# Substitutions in a minibinder against a DPANN nucleotidyltransferase domain-containing protein

The target was a nucleotidyltransferase domain-containing protein from the DPANN group.

Target sequence: MGKKITGHVKKFAADVRKQFGAEKVILFGSRARGDNLKDSDFDMIIVSRAFKTIPYTQRMSKILPLWKSRYDLEALCYTPEEFEEMKRKKYSVIEQAIKEGVAA

Starting binder sequence: MSKMKKQIVIINQLSQLGARLYYKAKNKKRRRKRIKRRMKPYLKRLEDKEVREKIKKLFDKVAKTNSEEAYEELSKFLEELLEKFRQ

The predicted pose of the binder on its target:
């Protein structure tokens, strides 16, 4: 179910790793579970040290040009330190990603 | 403390919607409408009425003009809010 990543997602993850040195690109939500509706968004977490010098509100804008799909992307972009802190504080979106996430 | 973390999450979600509005919804009326619809619940969860109204106006300006200047204005305001909540 969640072990097969579509080609456009693989390409996006590869581009994000290449351009931003991403340590994690995690697909989660209905697309990872496989119970998505036809037009469901893609939900992702991207973890990279490169985001440390980029204000949070600008991180999505830096990665969106790499997303070539016709579907909407909701990408949560964190530094490793931010990601670990949100895990420690048990933010629900992070717990969901840990439970059902698939490395892209 | 938990309340402040919820406000930070809300602002982060609004910044993502702003980026989608600017980068992926130019000339796409249906996508702009969907983004505006998704924005409303997040605005309601912001406690400050003046902040809500300013964010709404900034989103409307991005949607109307599709200009980099409008988007940077929105992005800058959201970042200033994040810094306020982190203190």
């Amino acid at each position: 179910m969640g072990k097969k990543i579509t080609g456009h997602v693989k390409k996006f993850a590869a581009d994000v790793r290449k351009q931003f040195g991403a340590e994690k690109v995690i697909l989660f939500g209905s697309r990872a579970r496989g119970d998505n509706l036809k037009d469901s968004d893609f939900d992702m977490i991207i973890v990279s040290r490169a985001f440390k010098t980029i204000p949070y509100t600008q991180r999505m804008s830096k990665i969106l040009p790499l997303w070539k799909s016709r579907y909407d992307l909701e990408a949560l972009c964190y530094t490793p330190e931010e990601f670990e802190e949100m895990k420690r504080k048990k933010y629900s979106v992070i717990e969901q990603a840990i439970k059902e996430g698939v490395a892209a | 403390m938990s309340k402040m973390k919820k406000q930070i999450v809300i602002i982060n979600q609004l910044s993502q919607l702003g980026a989608r509005l600017y980068y992926k919804a130019k000339n796409k009326k249906r996508r702009r409408k969907r983004i505006k619809r998704r924005m409303k619940p997040y605005l309601k969860r912001l406690e400050d009425k003046e902040v809500r109204e300013k964010i709404k106006k900034l989103f409307d300006k991005v949607a109307k003009t599709n200009s980099e200047e409008a988007y940077e204005e929105l992005s800058k305001f959201l970042e200033e809010l994040l810094e306020k909540f982190r203190q």

All structures and binding effects described here were computed, and none were measured.

Trial 1. Ser15Ile, in helix 1 of the binder, ranked lower than the starting design, which remained the parent sequence. A small hydroxyl side chain became a branched hydrophobic one. Neither version could be placed reliably on the target, so no contact explained the result.

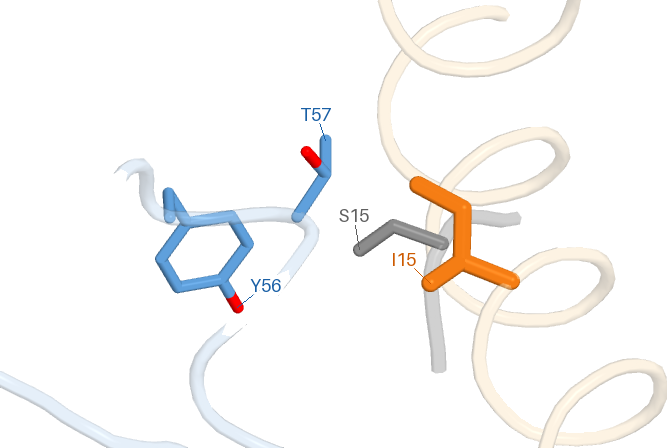
Binder Ser15Ile, with the old side chain in gray, the new one in orange and target Tyr56 and Thr57 in blue. Dashes in these pictures mark polar contacts in a single prediction; the text follows the consensus of the predictions, so the two can differ.

Trial 2. Arg20Met and Lys24Glu in helix 1, together with Tyr71Val in helix 4, were predicted to be deleterious. The set removed a positive charge, reversed another and gave up an aromatic ring. The binding mode stayed uncertain, and the effects could not be separated.

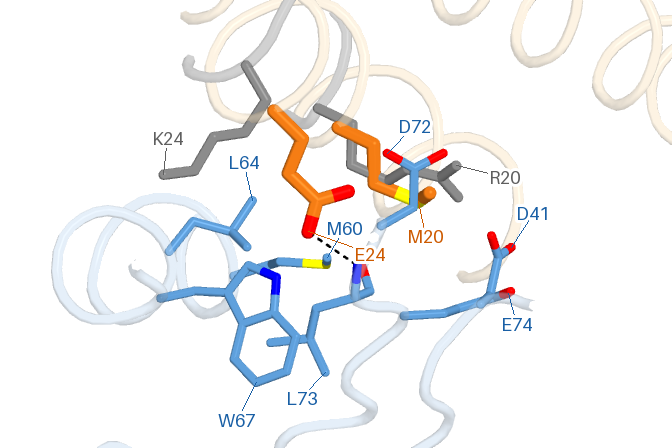
Binder Arg20Met and Lys24Glu, with target residues including Met60, Leu64, Trp67 and Glu74.

Trial 3. With Lys5Phe and Gln16Lys, both in helix 1, predicted affinity was lower. Net charge was preserved while an aromatic ring was added near the N-terminus. There was no dependable model of the complex from which to infer a cause.

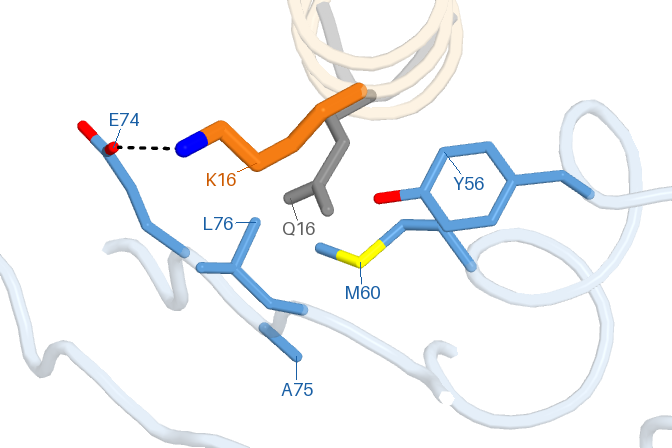
Binder Gln16Lys, with target Tyr56, Met60, Glu74, Ala75 and Leu76.

Trial 4. Arg34Tyr, in helix 2, ranked lower. It exchanged a flexible, positively charged side chain for a neutral aromatic one in a very basic stretch of the binder. What either residue touched remained unresolved.

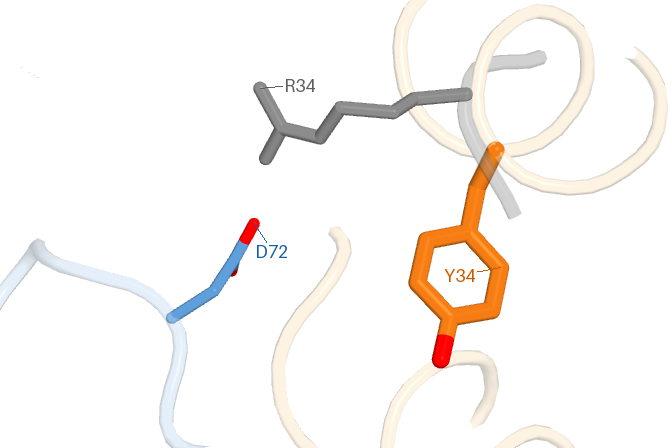
Binder Arg34Tyr, with target Asp72.

Trial 5. Arg31Glu, a charge reversal in helix 2, was predicted to be deleterious. Less favorable electrostatics with acidic target residues was one possible reason, but the binder's placement was too uncertain to identify a lost salt bridge.

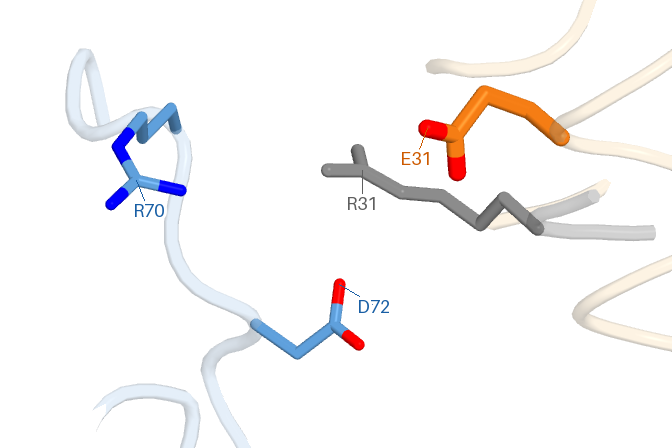
Binder Arg31Glu, with target Arg70 and Asp72.

Trial 6. For Ala19Gly, in helix 1, predicted affinity was lower. Glycine lacks alanine's methyl group and tends to destabilize helices. Either difference may have mattered, although there were no reliable contacts to check.

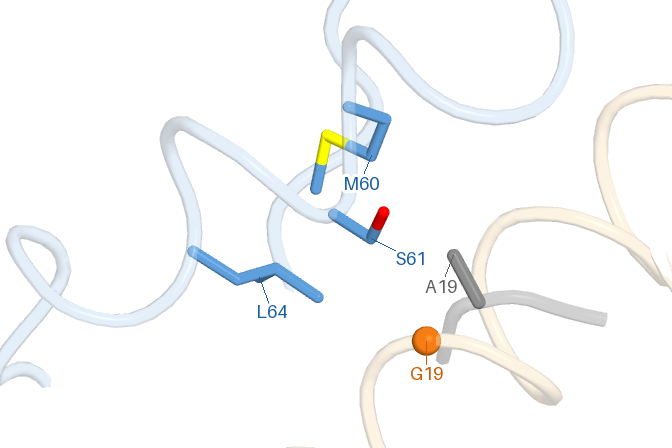
Binder Ala19Gly, with target Met60, Ser61 and Leu64.

Trial 7. Arg34Met, in helix 2, ranked lower. Methionine kept a long, flexible chain but, like tyrosine in trial 4, lacked the charge. This suggested some preference for arginine, without a trustworthy structure to show why.

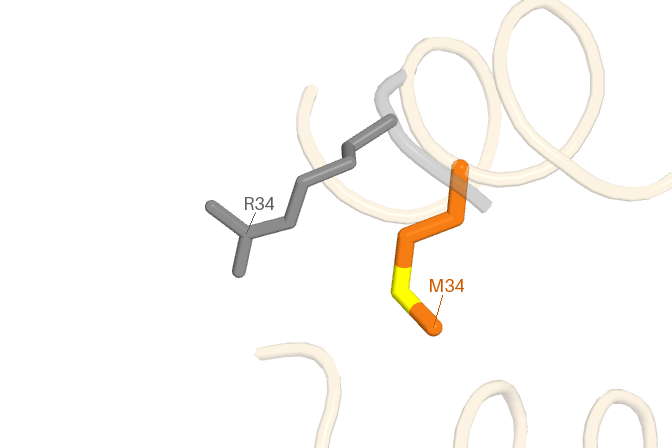
Binder Arg34Met, with the old binder superimposed on the new pose and no target residue near enough to draw.

Trial 8. Ala19Met in helix 1 and Arg34Lys in helix 2 were jointly predicted to be deleterious. Position 34 kept its charge this time, so the cost could have come from added bulk at position 19 or from losing arginine's guanidinium group. The complex was too poorly defined to tell.

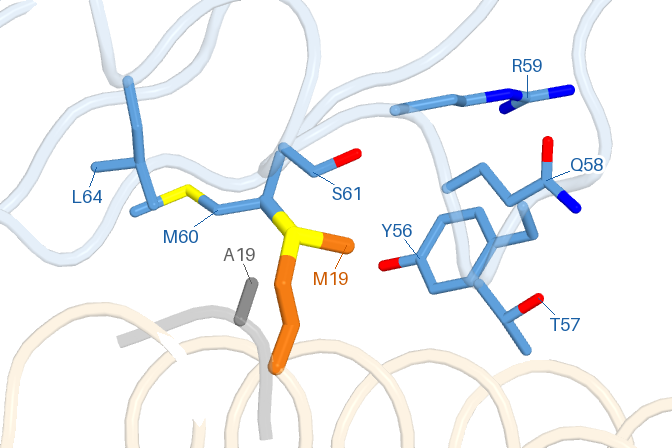
Binder Ala19Met, with target residues including Thr57, Met60, Ser61 and Leu64.

Trial 9. The helix 1 pair Ala19Leu and Tyr23Thr ranked lower. One side chain grew while its neighbor a turn away shrank to threonine, which is less favorable in helices. No clear binding mode emerged to explain the outcome.

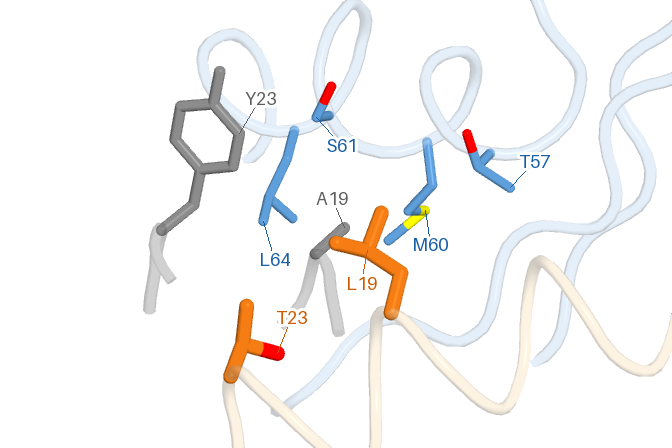
Binder Ala19Leu and Tyr23Thr, with target Thr57, Met60, Ser61 and Leu64.

Trial 10. When Gln16Glu and Tyr23Ser in helix 1 were combined with Arg31Leu in helix 2, predicted affinity was lower. The binder became less positive and lost an aromatic ring. Its position on the target was still in doubt, leaving the cause open.

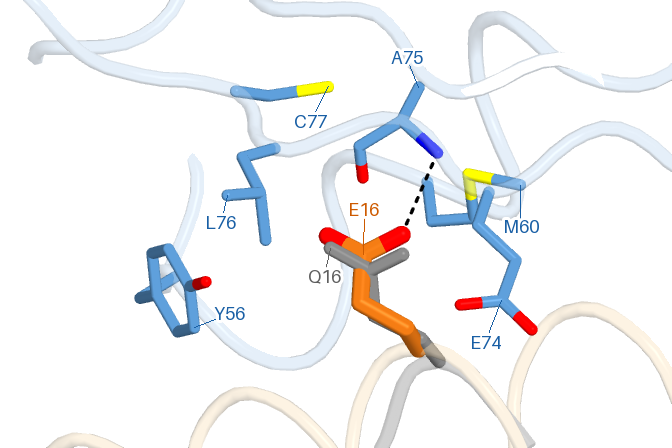
Binder Gln16Glu, with target residues including Met60, Glu74, Ala75 and Leu76.

Trial 11. Arg31Gly in helix 2 and Leu78Ile in helix 4 ranked lower, leaving the starting design as the parent sequence. Both new residues favor helices less than those they replaced, which may have contributed. The modelled contacts were too uncertain to help.

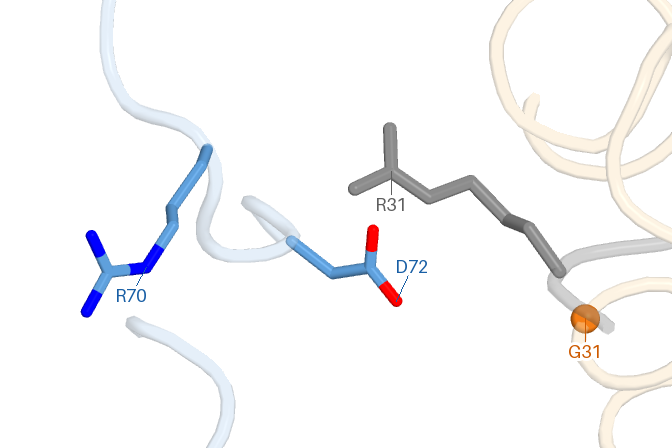
Binder Arg31Gly, with target Arg70 and Asp72.

Trial 12. With Lys5Asp, Arg20Lys and Tyr23Leu, all in helix 1, predicted affinity was much higher, and this design became the parent sequence. The binder, previously without a reliable placement, now adopted a well-defined pose. Its Asp5 lay against target Tyr91 and hydrogen-bonded to it. Binder Lys20 formed a salt bridge with target Glu74 and a hydrogen bond to the backbone of target Leu73, while binder Leu23 nestled against target Ser61, Leu64 and Pro65. Leucine plausibly suited this largely nonpolar helical patch better than the larger tyrosine or the small, polar threonine and serine. None of the three substitutions was tested alone, however, so the gain belonged to the set.

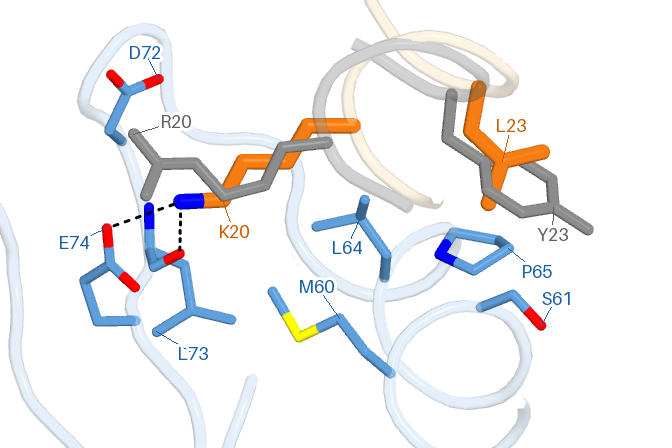
Binder Arg20Lys and Tyr23Leu, with target residues including Ser61, Leu64, Pro65, Leu73 and Glu74.

Trial 13. Tyr71His and Leu78Tyr, both in helix 4, were predicted to be strongly deleterious and were not kept. Binder Tyr71 had rested on target Ser61, which the smaller histidine only grazed. At binder position 78, tyrosine contacted target Thr57 as leucine had. These modest contact changes did not fully explain so large a drop; the bulkier residue at 78 may also have disturbed the binder's own packing.

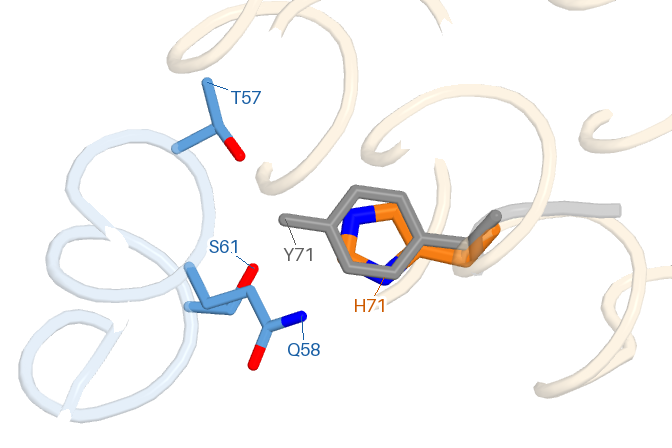
Binder Tyr71His, with target Thr57, Gln58 and Ser61.

Trial 14. Ala19Gln, Lys20Leu and Lys24Arg, in helix 1, ranked lower, and the parent sequence was retained. Binder Ala19 had sat against target Met60 and Ser61; glutamine instead lay on Thr57 and Met60 and hydrogen-bonded to the target backbone at Thr57, Met60 and Ser61. Binder Leu20 touched target Met60 and Glu74 but could form neither lysine's salt bridge nor its hydrogen bond. Binder Arg24 kept lysine's contacts with target Leu64 and Trp67 and added hydrogen bonds to the backbone of target Ser69 and Tyr71. Elsewhere, binder Asp5 and Arg34 gained salt bridges to target Lys89 and Asp41, respectively, while binder Leu23, Arg38 and Tyr71 lost their respective contacts with target Pro65, Asp72 and Ser61. The added polar contacts thus did not make a better design. Leucine beside a carboxylate, or crowding at position 19, may have outweighed them.

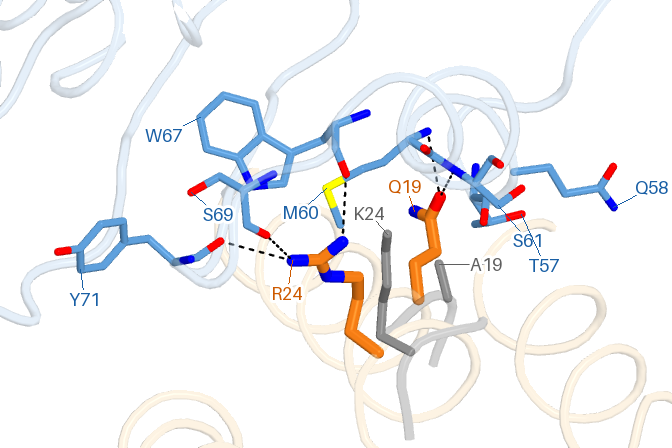
Binder Ala19Gln and Lys24Arg, with target residues including Thr57, Met60, Ser61, Trp67, Ser69 and Tyr71.

Trial 15. Ile8Met and Ser15Ile, in helix 1, were predicted to be strongly beneficial, and both entered the parent sequence. Binder Ile8 had made no persistent contact with the target, whereas the longer methionine reached target Tyr56 and Tyr91. Binder Ile15 kept serine's contact with target Thr57 and extended it to Tyr56. Nonpolar cover for these aromatic rings was a likely source of the gain. Binder Asp5 also moved its hydrogen bonding from target Tyr91 to the side chain and backbone of Ser92, and binder Leu78 and Glu79 lost their respective packing against target Thr57 and Pro55. Ser15Ile alone had ranked lower in trial 1, so either its value depended on the surrounding substitutions or Met8 supplied the benefit.

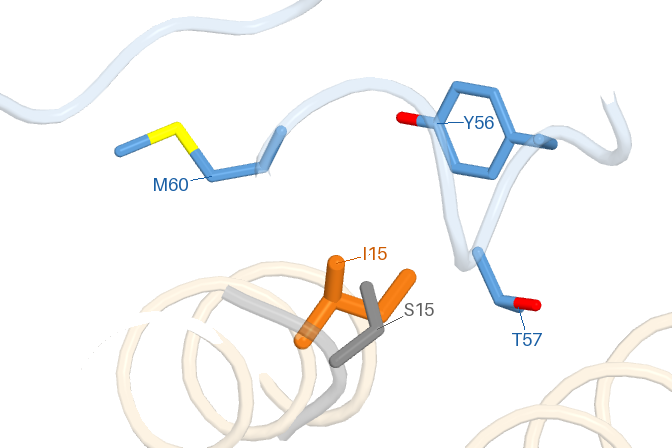
Binder Ser15Ile, with target Tyr56, Thr57 and Met60.

Trial 16. Asp5Tyr and Asn12Ala, in helix 1, ranked much lower and were discarded. Binder Tyr5 still lay against target Tyr91 but lacked aspartate's packing and hydrogen bonds with target Ser92. Binder Asn12 had hydrogen-bonded to target Tyr56 and touched Leu76; alanine offered only nonpolar contact with Tyr56. Binder Met8 also lost target Tyr91, and binder Gln13 and Gln16 lost contacts with target Glu74. A salt bridge from binder Lys20 to target Glu74 and a hydrogen bond from binder Lys24 to the backbone of target Trp67 reappeared but did not compensate. The short polar side chains probably helped seat this end of the helix, although their separate contributions were unknown.

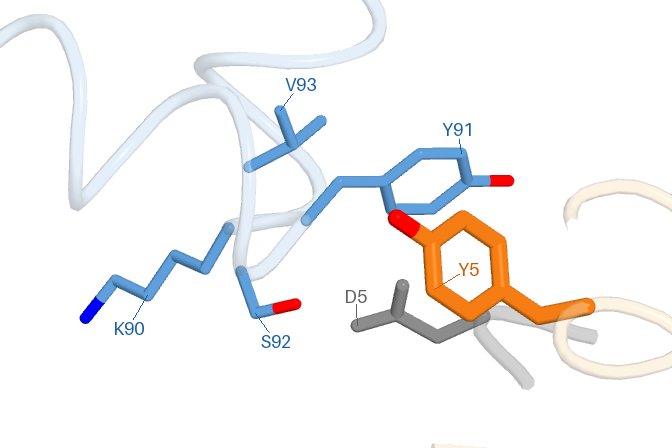
Binder Asp5Tyr, with target Lys90, Tyr91, Ser92 and Val93.

Trial 17. For Ser75Tyr, in helix 4, predicted affinity was higher, and the substitution was kept. Serine had made a backbone hydrogen bond to target Thr57 and touched target Gln58. Tyrosine preserved these interactions while adding packing against Thr57 and a hydrogen bond to Gln58, and binder Leu78 regained contact with target Thr57. A ring tipped with a hydroxyl probably suited this polar site by providing both surface and a hydrogen-bonding group. As the only substitution, it could be credited with the gain.

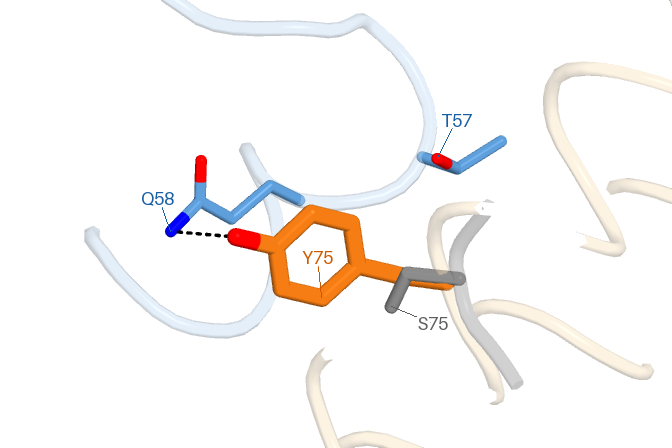
Binder Ser75Tyr, with target Thr57 and Gln58.

The design from trial 17 was the best overall. It carried Lys5Asp, Ile8Met, Ser15Ile, Arg20Lys, Tyr23Leu and Ser75Tyr, ranked far higher than the starting design and had a confidently predicted interface.

Final binder sequence: MSKMDKQMVIINQLIQLGAKLYLKAKNKKRRRKRIKRRMKPYLKRLEDKEVREKIKKLFDKVAKTNSEEAYEELYKFLEELLEKFRQ

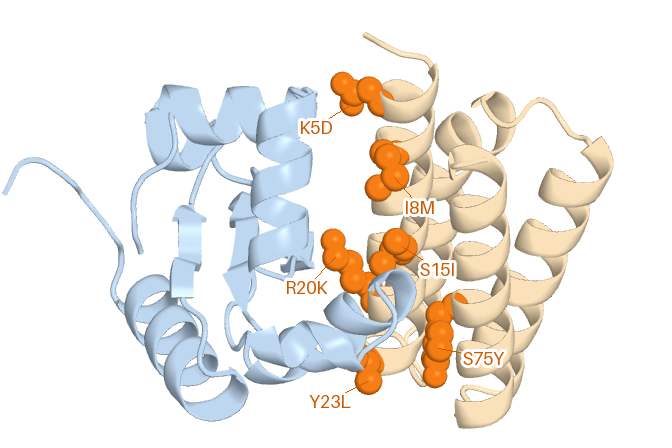
The whole final complex, with the target in pale blue, the binder in pale orange and side chains that differ from the start as orange spheres.

The predictions favored an interface carried mainly by binder helix 1. Its nonpolar contacts came from a flexible Met8 against target Tyr56 and Tyr91, Ile15 against Tyr56 and Thr57, a small Ala19 against Met60 and Ser61, and an aliphatic Leu23 against Ser61, Leu64 and Pro65. Polar binder side chains supplied the hydrogen bonds: Asp5 to target Ser92, Asn12 to target Tyr56, Gln13 to target Glu74, and Gln16 and Lys20 to the target backbone at Ala75 and Leu73, respectively.

In binder helix 4, the predictions favored tyrosine at position 75 against target Thr57 and Gln58, with binder Tyr71 retained beside target Ser61, and binder Leu78 and Glu79 beside target Thr57. From helix 2, the positively charged Arg38 paired with target Asp41 and Asp72. Binder Gln13, Arg38 and Glu79 were never varied, so their roles rested on the modelled structure alone.

The predictions disfavored glycine at binder position 19 and replacement of Arg31 or Arg34, at least in the starting design. They also disfavored combinations that enlarged position 19, put an aromatic ring at 5, removed the amide at 12, introduced a charge at 16, made 20 nonpolar, placed a small polar residue at 23, or paired histidine at 71 with tyrosine at 78. Those substitutions came in groups, so the evidence against any one of them was less certain.